The target is a C3H1-type domain-containing protein from Dikarya.

Target sequence: MAKTKPQGVCHEYARSGTCRFGETCKFPHIREPNTEQAKKPSRKRPPRKKRLQDHIDAFFANYPDFNYNPSASIVSEFYRMCNFFGWATNNKERRLVHGEFKNAMVHQFNSLYGKDVNDIESWQKLCLALDIVPLPQGIKQCRKTVRSTHVNLVDLVETPHTGTPVKVFGNLEELRTYTIDSEKYFPKKSAYAGGVLRFLLREILHKKRA

Starting minibinder sequence: SIEIIIKVFADIVEEMVKDPPSGVSSKIIAPLIKLLLSLLAEVKDKGNDELAYKLKKLLTQLIDLQKKIDKQ

Co-folded model of the target and the binder:
Amino acid sequence: MAKTKPQGVCHEYARSGTCRFGETCKFPHIREPNTEQAKKPSRKRPPRKKRLQDHIDAFFANYPDFNYNPSASIVSEFYRMCNFFGWATNNKERRLVHGEFKNAMVHQFNSLYGKDVNDIESWQKLCLALDIVPLPQGIKQCRKTVRSTHVNLVDLVETPHTGTPVKVFGNLEELRTYTIDSEKYFPKKSAYAGGVLRFLLREILHKKRA
Amino acid sequence: SIEIIIKVFADIVEEMVKDPPSGVSSKIIAPLIKLLLSLLAEVKDKGNDELAYKLKKLLTQLIDLQKKIDKQ
Repeated sequence: MAKTKPQGVCHEYARSGTCRFGETCKFPHIREPNTEQAKKPSRKRPPRKKRLQDHIDAFFANYPDFNYNPSASIVSEFYRMCNFFGWATNNKERRLVHGEFKNAMVHQFNSLYGKDVNDIESWQKLCLALDIVPLPQGIKQCRKTVRSTHVNLVDLVETPHTGTPVKVFGNLEELRTYTIDSEKYFPKKSAYAGGVLRFLLREILHKKRA
Repeated sequence: SIEIIIKVFADIVEEMVKDPPSGVSSKIIAPLIKLLLSLLAEVKDKGNDELAYKLKKLLTQLIDLQKKIDKQ
């Protein structure tokens, strides 16, 4: 059985956007829609200045071909990077990179708001980010107020990047709708989660209470 | 005017965090935090979200500085 080749286009260019023959190719160079999945990012450890204080910036620094905007929503930038590299939702590389991004978010939360449940300054910084005024002067008071506050945890990580105040919702259903619509999903479990973050994850994810 | 005040405090706080003078203690930082919390309440009452966010950033820096000084 003879194999039939499509005539009239360069298949190498159609798939990858490059062709070994370059401008000497005798076939038209026409891009296939959505063929970027074969494109591999350069993931070698790039030479980078030390970025010791922001785990999200450090995550995106591993992908120097992507023009990361550190002032944009970190979730929007992650999805934009996935599109830039042509990673479809079921792509294995995307899944691995998404895991690294989730770890970076957890580390960033710990860096911003602290790990130690006994550190009043950690709780006060969290209360301040949530617009809780007057600022509680005790850990128990901070925790009580935070427990009753409905907030998206990705927003808490994004706010230093975007300058946007964190939205506080009137009830859990409004928070759920916002989370779904914005696709701002924070990792439910992580070995890296500090005590303050573990407290928040427990309070936000528990739906069977009562 | 409030914007000018916040700008002045931002410069002062940044310098204090970068190079804390030997006289900087909880005696100075605590009243400054209290002052900025009062200013934040006024700015929030006026509905200026951008200015309120800048004040929260300054307050966060002062809380971190207070913790650093208290651990010395």

All structures and outcomes below are computed, so any change in binding is a prediction and not a measurement.

The first design, L59D+K67I, ranks lower than the starting binder, which serves as the reference until something beats it. In the reference, Leu59 on the binder's third helix packs against the target's Leu128, while Lys67 lies along the target's Asp119 and Glu121 and forms a salt bridge with Asp119. The mutant has no reliable docking pose. Putting a carboxylate against a leucine is probably costly, and isoleucine cannot keep the salt bridge, but the two effects can't be separated here.

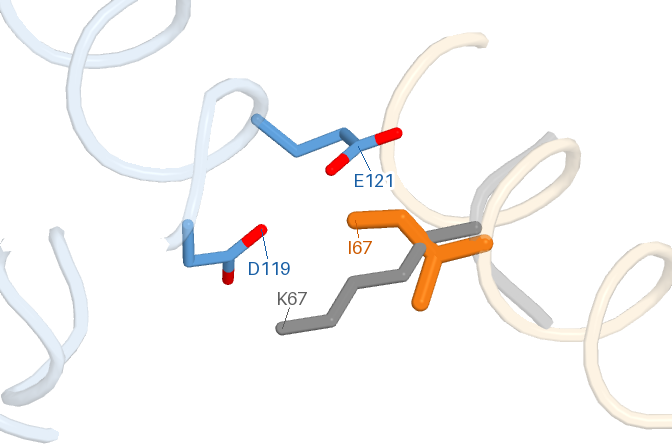
K67I near the target's Asp119 and Glu121, with the variant laid onto the earlier pose; the old side chain is gray, the new one orange and target residues blue. The close-ups each come from a single predicted structure, whose polar contacts are dashed; the discussion ignores those that don't recur across predictions.

L40G+K67V is also predicted to bind worse, and its placement on the target is uncertain. Leu40, on the binder's second helix, only grazes the target's Leu128, but glycine removes its whole side chain and tends to destabilize helices. Valine at 67 gives up the Asp119 salt bridge and, being branched at the beta carbon, is a mediocre helix former too. Either mutation could be responsible.

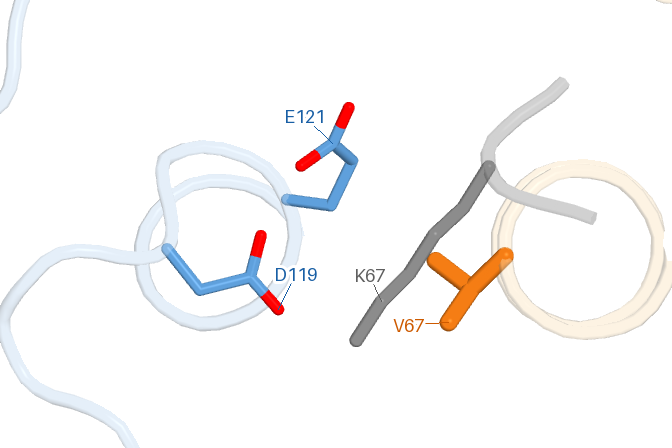
K67V with the target's Asp119 and Glu121.

K44G+Y53N+K56P+D64K ranks lower, with no trustworthy pose. All four original residues touch the target. Lys44 and Lys56 form salt bridges with its Asp131, Tyr53 hydrogen-bonds to the backbone of its Thr159, and Asp64 pairs with its Lys125. Besides removing those side chains, the design puts a proline inside the third helix and a positive charge where it would face Lys125, so there are several plausible causes.

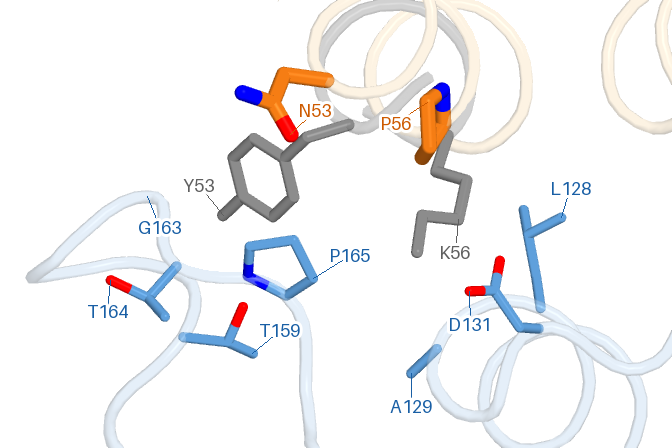
K56P and Y53N, laid onto the earlier pose, with target residues including Leu128, Asp131, Thr159 and Gly163.

P31S+I63L is predicted to bind better and becomes the reference. The binder's Ile63 packed against the target's Glu121 and Lys125, and Leu63 keeps both while also reaching Gln124. These polar residues have aliphatic stems, and leucine, which branches farther from the backbone, may fit them better. Position 31 has no lasting target contact as either residue, although removing a proline could help the second helix. Both mutations stay.

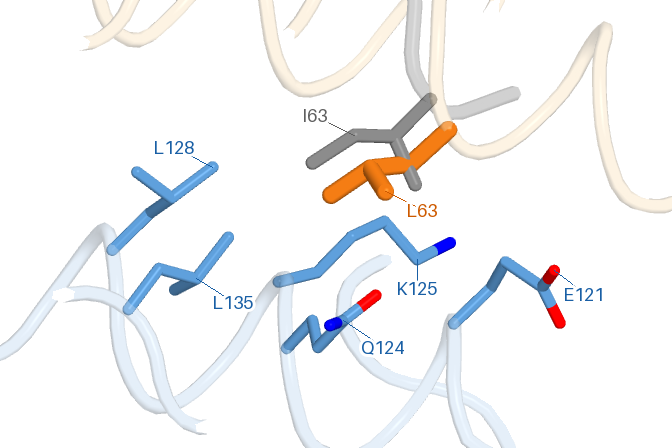
I63L with the target's Glu121, Gln124, Lys125, Leu128 and Leu135.

E42Q+Q66K ranks higher again, and both mutations are carried forward. The binder's Gln66 hardly reached the target's Glu121, whereas Lys66 forms a salt bridge with it. That is the most visible explanation. Position 42 stays clear of the target, but losing its negative charge could also help near an acidic surface.

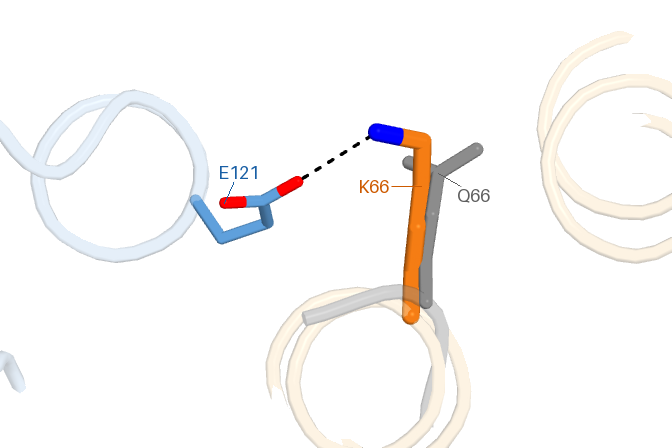
Q66K and the target's Glu121.

K44Y+K56Y+T60Q+K67H is expected to be a much weaker binder. The three lysines supplied salt bridges to the target, Lys44 and Lys56 to Asp131 and Lys67 to Asp119, while Thr60 rested against the target's Lys125. The new design cannot be placed with confidence. Losing both partners of Asp131 is a likely contributor, and the larger side chains at 56 and 60 might crowd the interface.

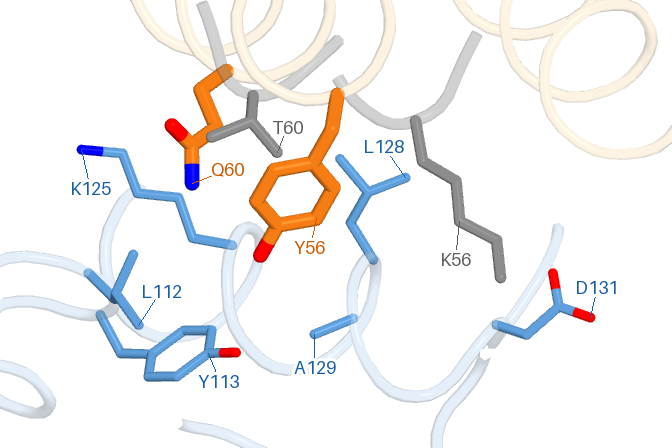
K56Y and T60Q among target residues including Lys125, Leu128, Ala129 and Asp131.

L63A+K66R ranks far lower and likewise has no dependable pose. Alanine is too short to cover the target's Glu121, Gln124 and Lys125 as Leu63 does. Arginine keeps the charge that Lys66 uses to pair with Glu121, so the lost packing is the likelier culprit, though arginine is not tested alone.

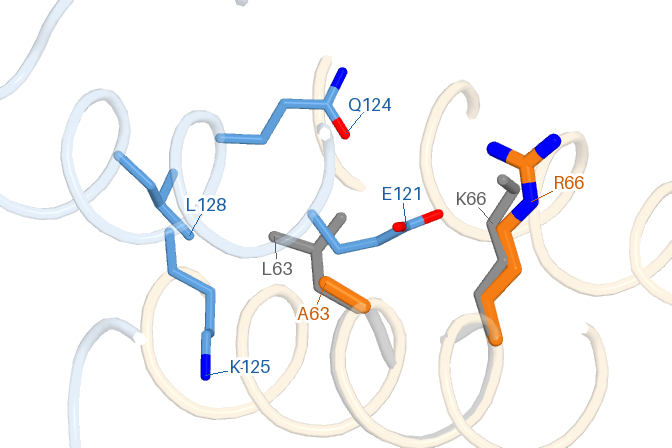
L63A and K66R, laid onto the earlier pose, with the target's Glu121, Gln124, Lys125 and Leu128.

The single mutation D70K is predicted to be advantageous and joins the reference. Asp70, near the end of the binder's third helix, sat close to the target's Glu121, negative against negative. Lys70 packs against that glutamate and forms a salt bridge with it, and the binder's Lys66 now packs against it too. With only one residue changed, the gain belongs to this mutation, most likely because it turns a repulsion into an attraction.

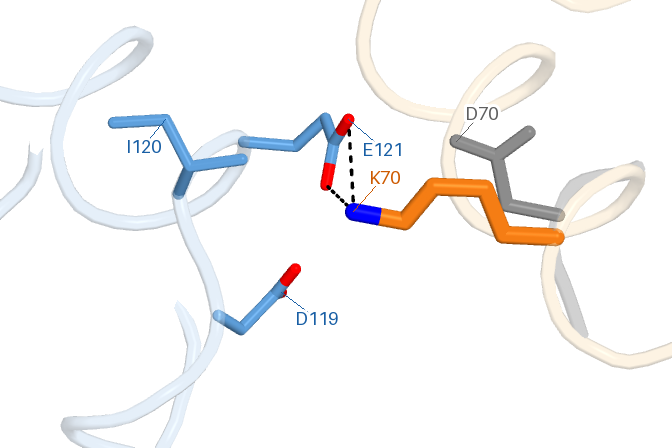
D70K beside the target's Asp119, Ile120 and Glu121.

L35F is predicted to be tolerated, ranking about level with the reference, and is not kept. Neither leucine nor phenylalanine at this second-helix position makes a consistent contact with the target, which fits the lack of an effect.

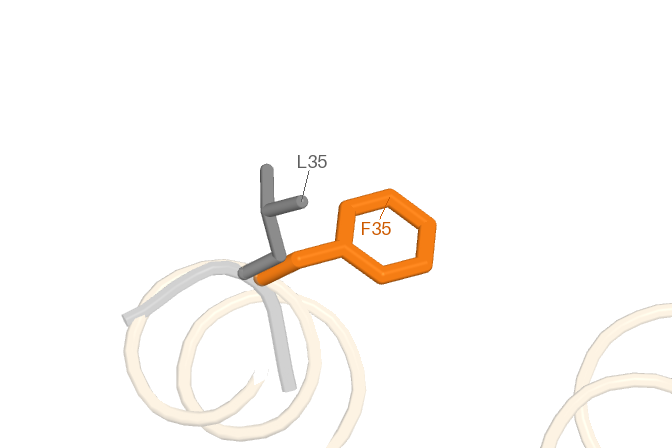
L35F, with no target residue near enough to be drawn.

With L37M+K44N+L63H+K67H, the design is predicted to bind much worse. The reference uses Leu37 to pack against the target's Leu135, Lys44 to pair with Asp131, Leu63 to cover the patch around Gln124, and Lys67 to pair with Asp119. No convincing pose emerges to show what the replacements do. A polar ring in place of Leu63 is one suspect, since the earlier loss of that leucine also came with a large drop.

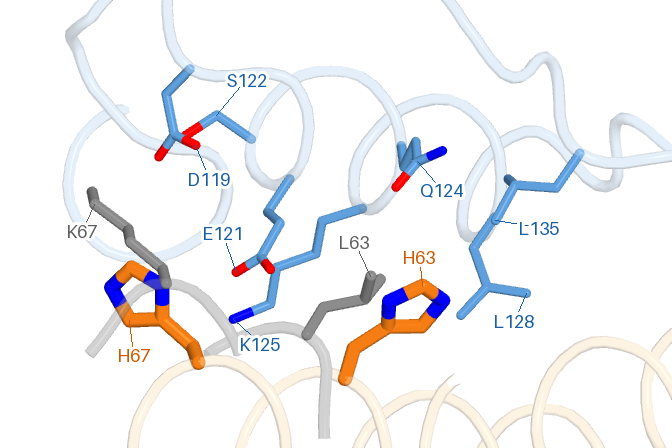
L63H and K67H with target residues including Asp119, Glu121, Gln124 and Lys125.

L37D+K44N ranks about the same as the reference, which stays unchanged. Asp37 keeps the contact with the target's Leu135, adds Pro134 and hydrogen-bonds to the Leu135 backbone. Asn44 loses the Asp131 salt bridge and only brushes the target's Val133. Elsewhere, the binder's Leu40 gains packing against Val133, and its Asp64 stops packing against Lys125. The gains and losses may simply cancel. Evidently this target loop can accept a polar residue at 37, and K44N need not wreck the interface.

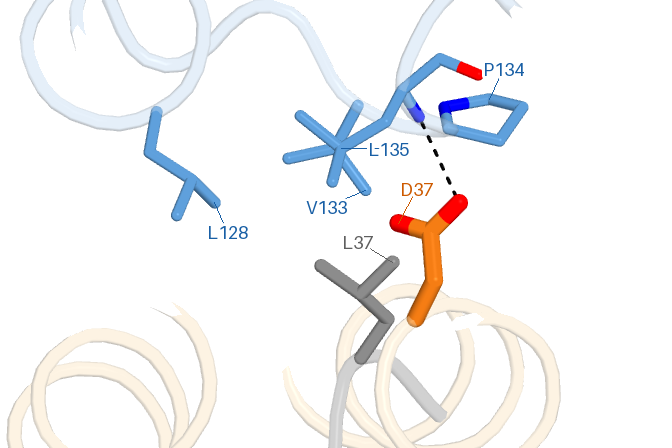
L37D with the target's Leu128, Val133, Pro134 and Leu135.

Y53S+K56N is predicted to be damaging. Tyr53 reached the target's Thr159 backbone and Gly163, but serine makes no persistent contact. Lys56 both packed against Leu128 and paired with Asp131, while asparagine only skims Leu128. Both positions appear to need length to reach their partners, although their shares of the loss are unknown.

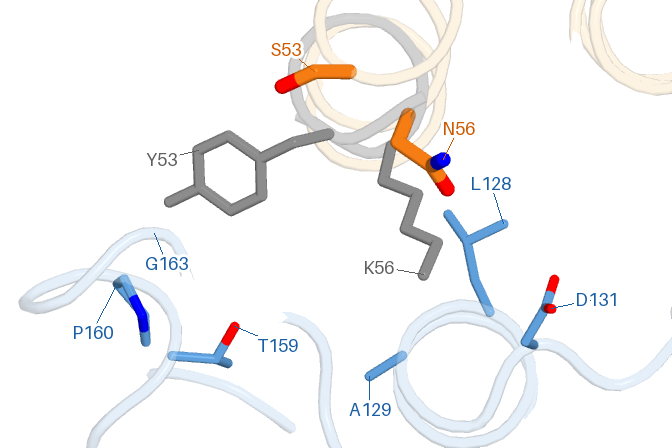
K56N and Y53S with target residues including Leu128, Asp131, Thr159 and Gly163.

L35F+K67L ranks higher and becomes the reference. Phe35 still sits away from the target and made no difference alone, which points to K67L. Leu67 keeps the packing against the target's Asp119 and Glu121. It cannot form a salt bridge, but the binder's Lys71 now pairs with Asp119 instead, and Lys44 gains packing against Val133. Position 67 therefore does not need a charge. The earlier designs with isoleucine or valine here may have suffered from their accompanying mutations, from beta branching, or from both.

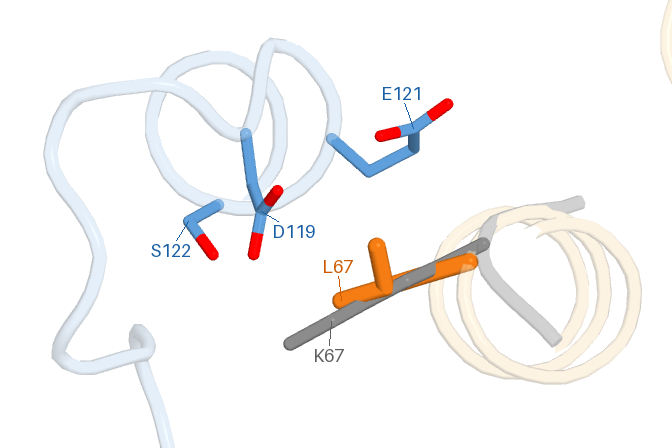
K67L with the target's Asp119, Glu121 and Ser122.

L59V+L63K is expected to be a far weaker binder, and its docking is unresolved. Valine shortens the side chain that meets the target's Leu128. Lysine at 63 could in principle pair with Glu121, but it would also lie beside the target's Lys125 and lacks leucine's branched hydrophobic tip. Alanine, histidine and lysine at 63 have now each appeared in a design with a large drop, always alongside other mutations.

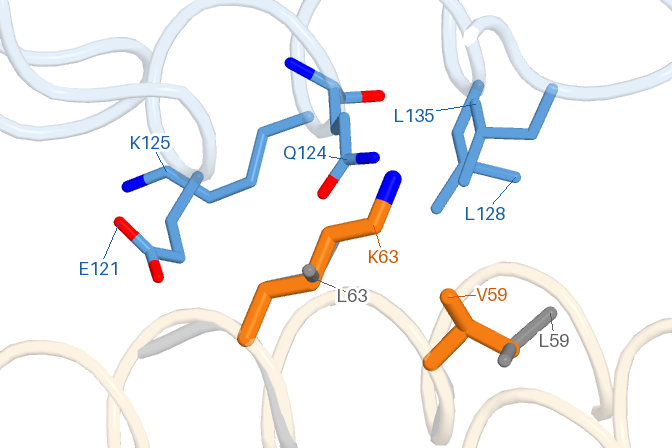
L63K and L59V, laid onto the earlier pose, with target residues including Glu121, Gln124, Lys125 and Leu128.

D64E+K66N ranks much lower. Glu64 still packs against the target's Lys125 but no longer forms the salt bridge that Asp64 made, even though the charge is the same. Asn66 hydrogen-bonds to the target's Glu121, replacing the packing and salt bridge of Lys66. Two ion pairs go at once, which suggests that side-chain length matters along with charge, and that a neutral hydrogen bond may be a poor substitute.

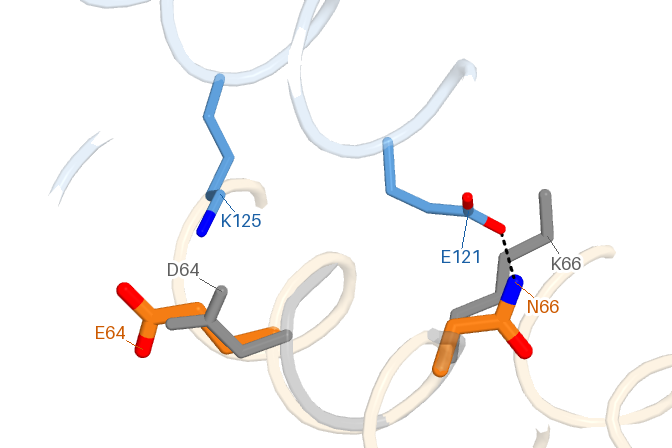
D64E and K66N with the target's Glu121 and Lys125.

I28A+L37H+L59I+T60V is predicted to bind better, and all four mutations enter the reference. His37 lies along the target's Val133, Pro134 and Leu135, where leucine packed only against Leu135. Ile59 preserves the Leu128 contact, Val60 only lightly touches Lys125 and Leu128, and position 28 remains away from the interface. The binder's Tyr53 gains a hydrogen bond to the backbone of the target's Pro160, while Lys44 loses its packing against Val133 and Asp64 its packing against Lys125. Broader coverage of the loop by histidine is a reasonable explanation, but no mutation is isolated.

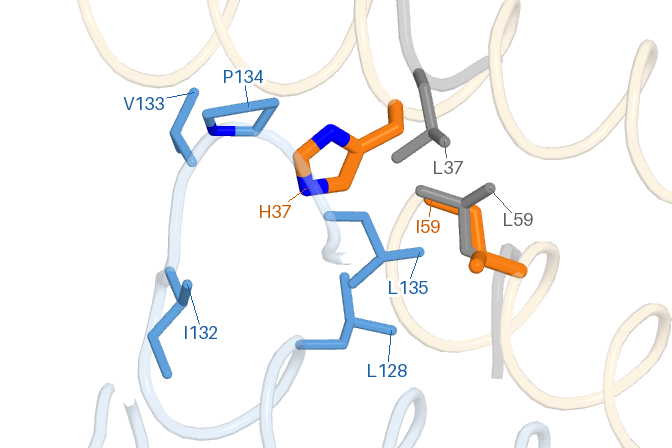
L37H and L59I with the target's Leu128, Ile132, Val133, Pro134 and Leu135.

L40F+K66E ranks lower. Phe40 adds packing against the target's Asp131 and Val133, where leucine only grazed Leu128. Glu66, however, replaces a salt bridge to the target's Glu121 with a like charge beside it. This is roughly D70K in reverse, and the repulsion probably outweighs anything the phenylalanine contributes.

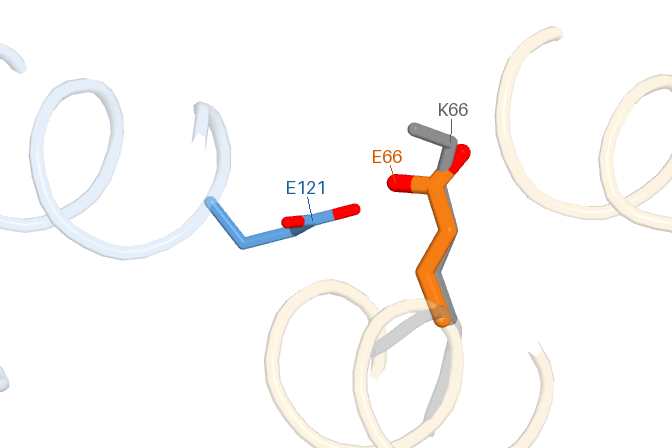
K66E and the target's Glu121, with the old binder laid onto the new pose.

D49E+K56Q+V60L+K66Q is predicted to be severely damaging and yields no reliable pose. The binder's Asp49 had no regular target contact and Val60 only slight ones, though leucine might be too bulky there. The two glutamines remove the charges that paired with the target's Asp131 and Glu121. That loss seems the likeliest cause, in line with the other designs that give up Lys56 or Lys66.

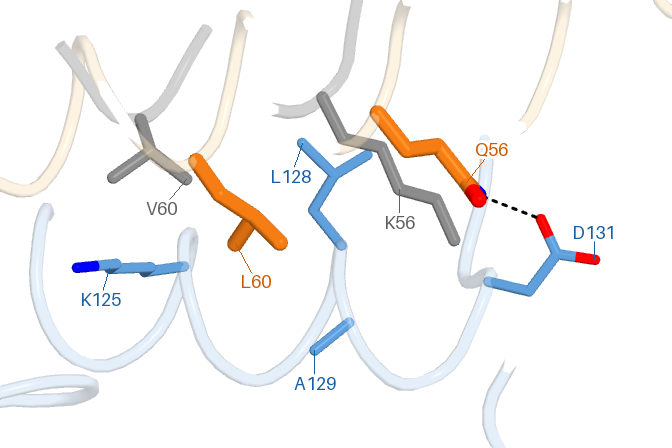
K56Q and V60L with the target's Lys125, Leu128, Ala129 and Asp131.

The best design overall is the reference established by I28A+L37H+L59I+T60V, which also carries P31S, L35F, E42Q, I63L, Q66K, K67L and D70K. It ranks far higher than the starting binder, and its interface is predicted with confidence.

Final sequence: SIEIIIKVFADIVEEMVKDPPSGVSSKAIASLIKFLHSLLAQVKDKGNDELAYKLKKLIVQLLDLKLKIKKQ

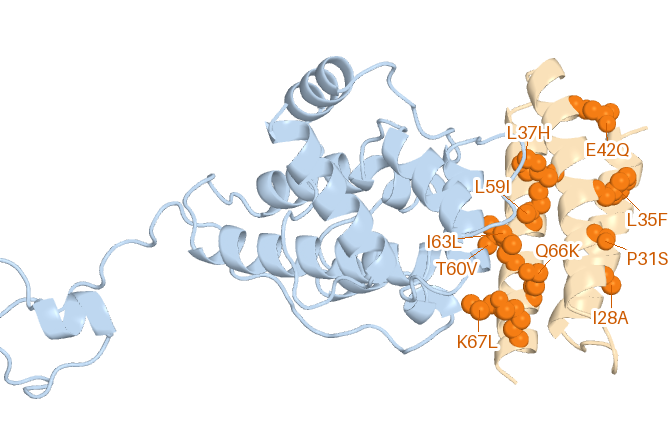
The whole final complex, with the target pale blue, the binder pale orange and the side chains that differ from the start as orange spheres.

For this target, the predictions favor a helix that lays hydrophobic side chains along the target's Glu121 to Leu128 stretch, with complementary charges around them. On the binder, that means leucine or isoleucine at 59 against Leu128, leucine at 63 across Glu121, Gln124 and Lys125, and leucine at 67 against Asp119 and Glu121. The target's acidic residues are best met by lysines: 66 and 70 for Glu121, 71 for Asp116 and Asp119, and 56 and 44 for Asp131, with 44 apparently the more replaceable. The binder's Asp64 supplies the opposite charge for the target's Lys125.

At the edges, the predictions favor keeping the binder's Tyr53, long enough to reach the target's Pro160 and Gly163. Position 37 is more permissive, with histidine covering the target's Val133 to Leu135 loop in the best design.

The clearest thing to avoid is a negative charge next to the target's Glu121. The predictions also argue against small or polar residues at binder positions 59 and 63, against replacing Lys56 or Lys66 with neutral residues, and against glycine or proline within the contacting helices, though these lessons come from combined mutations and are less certain.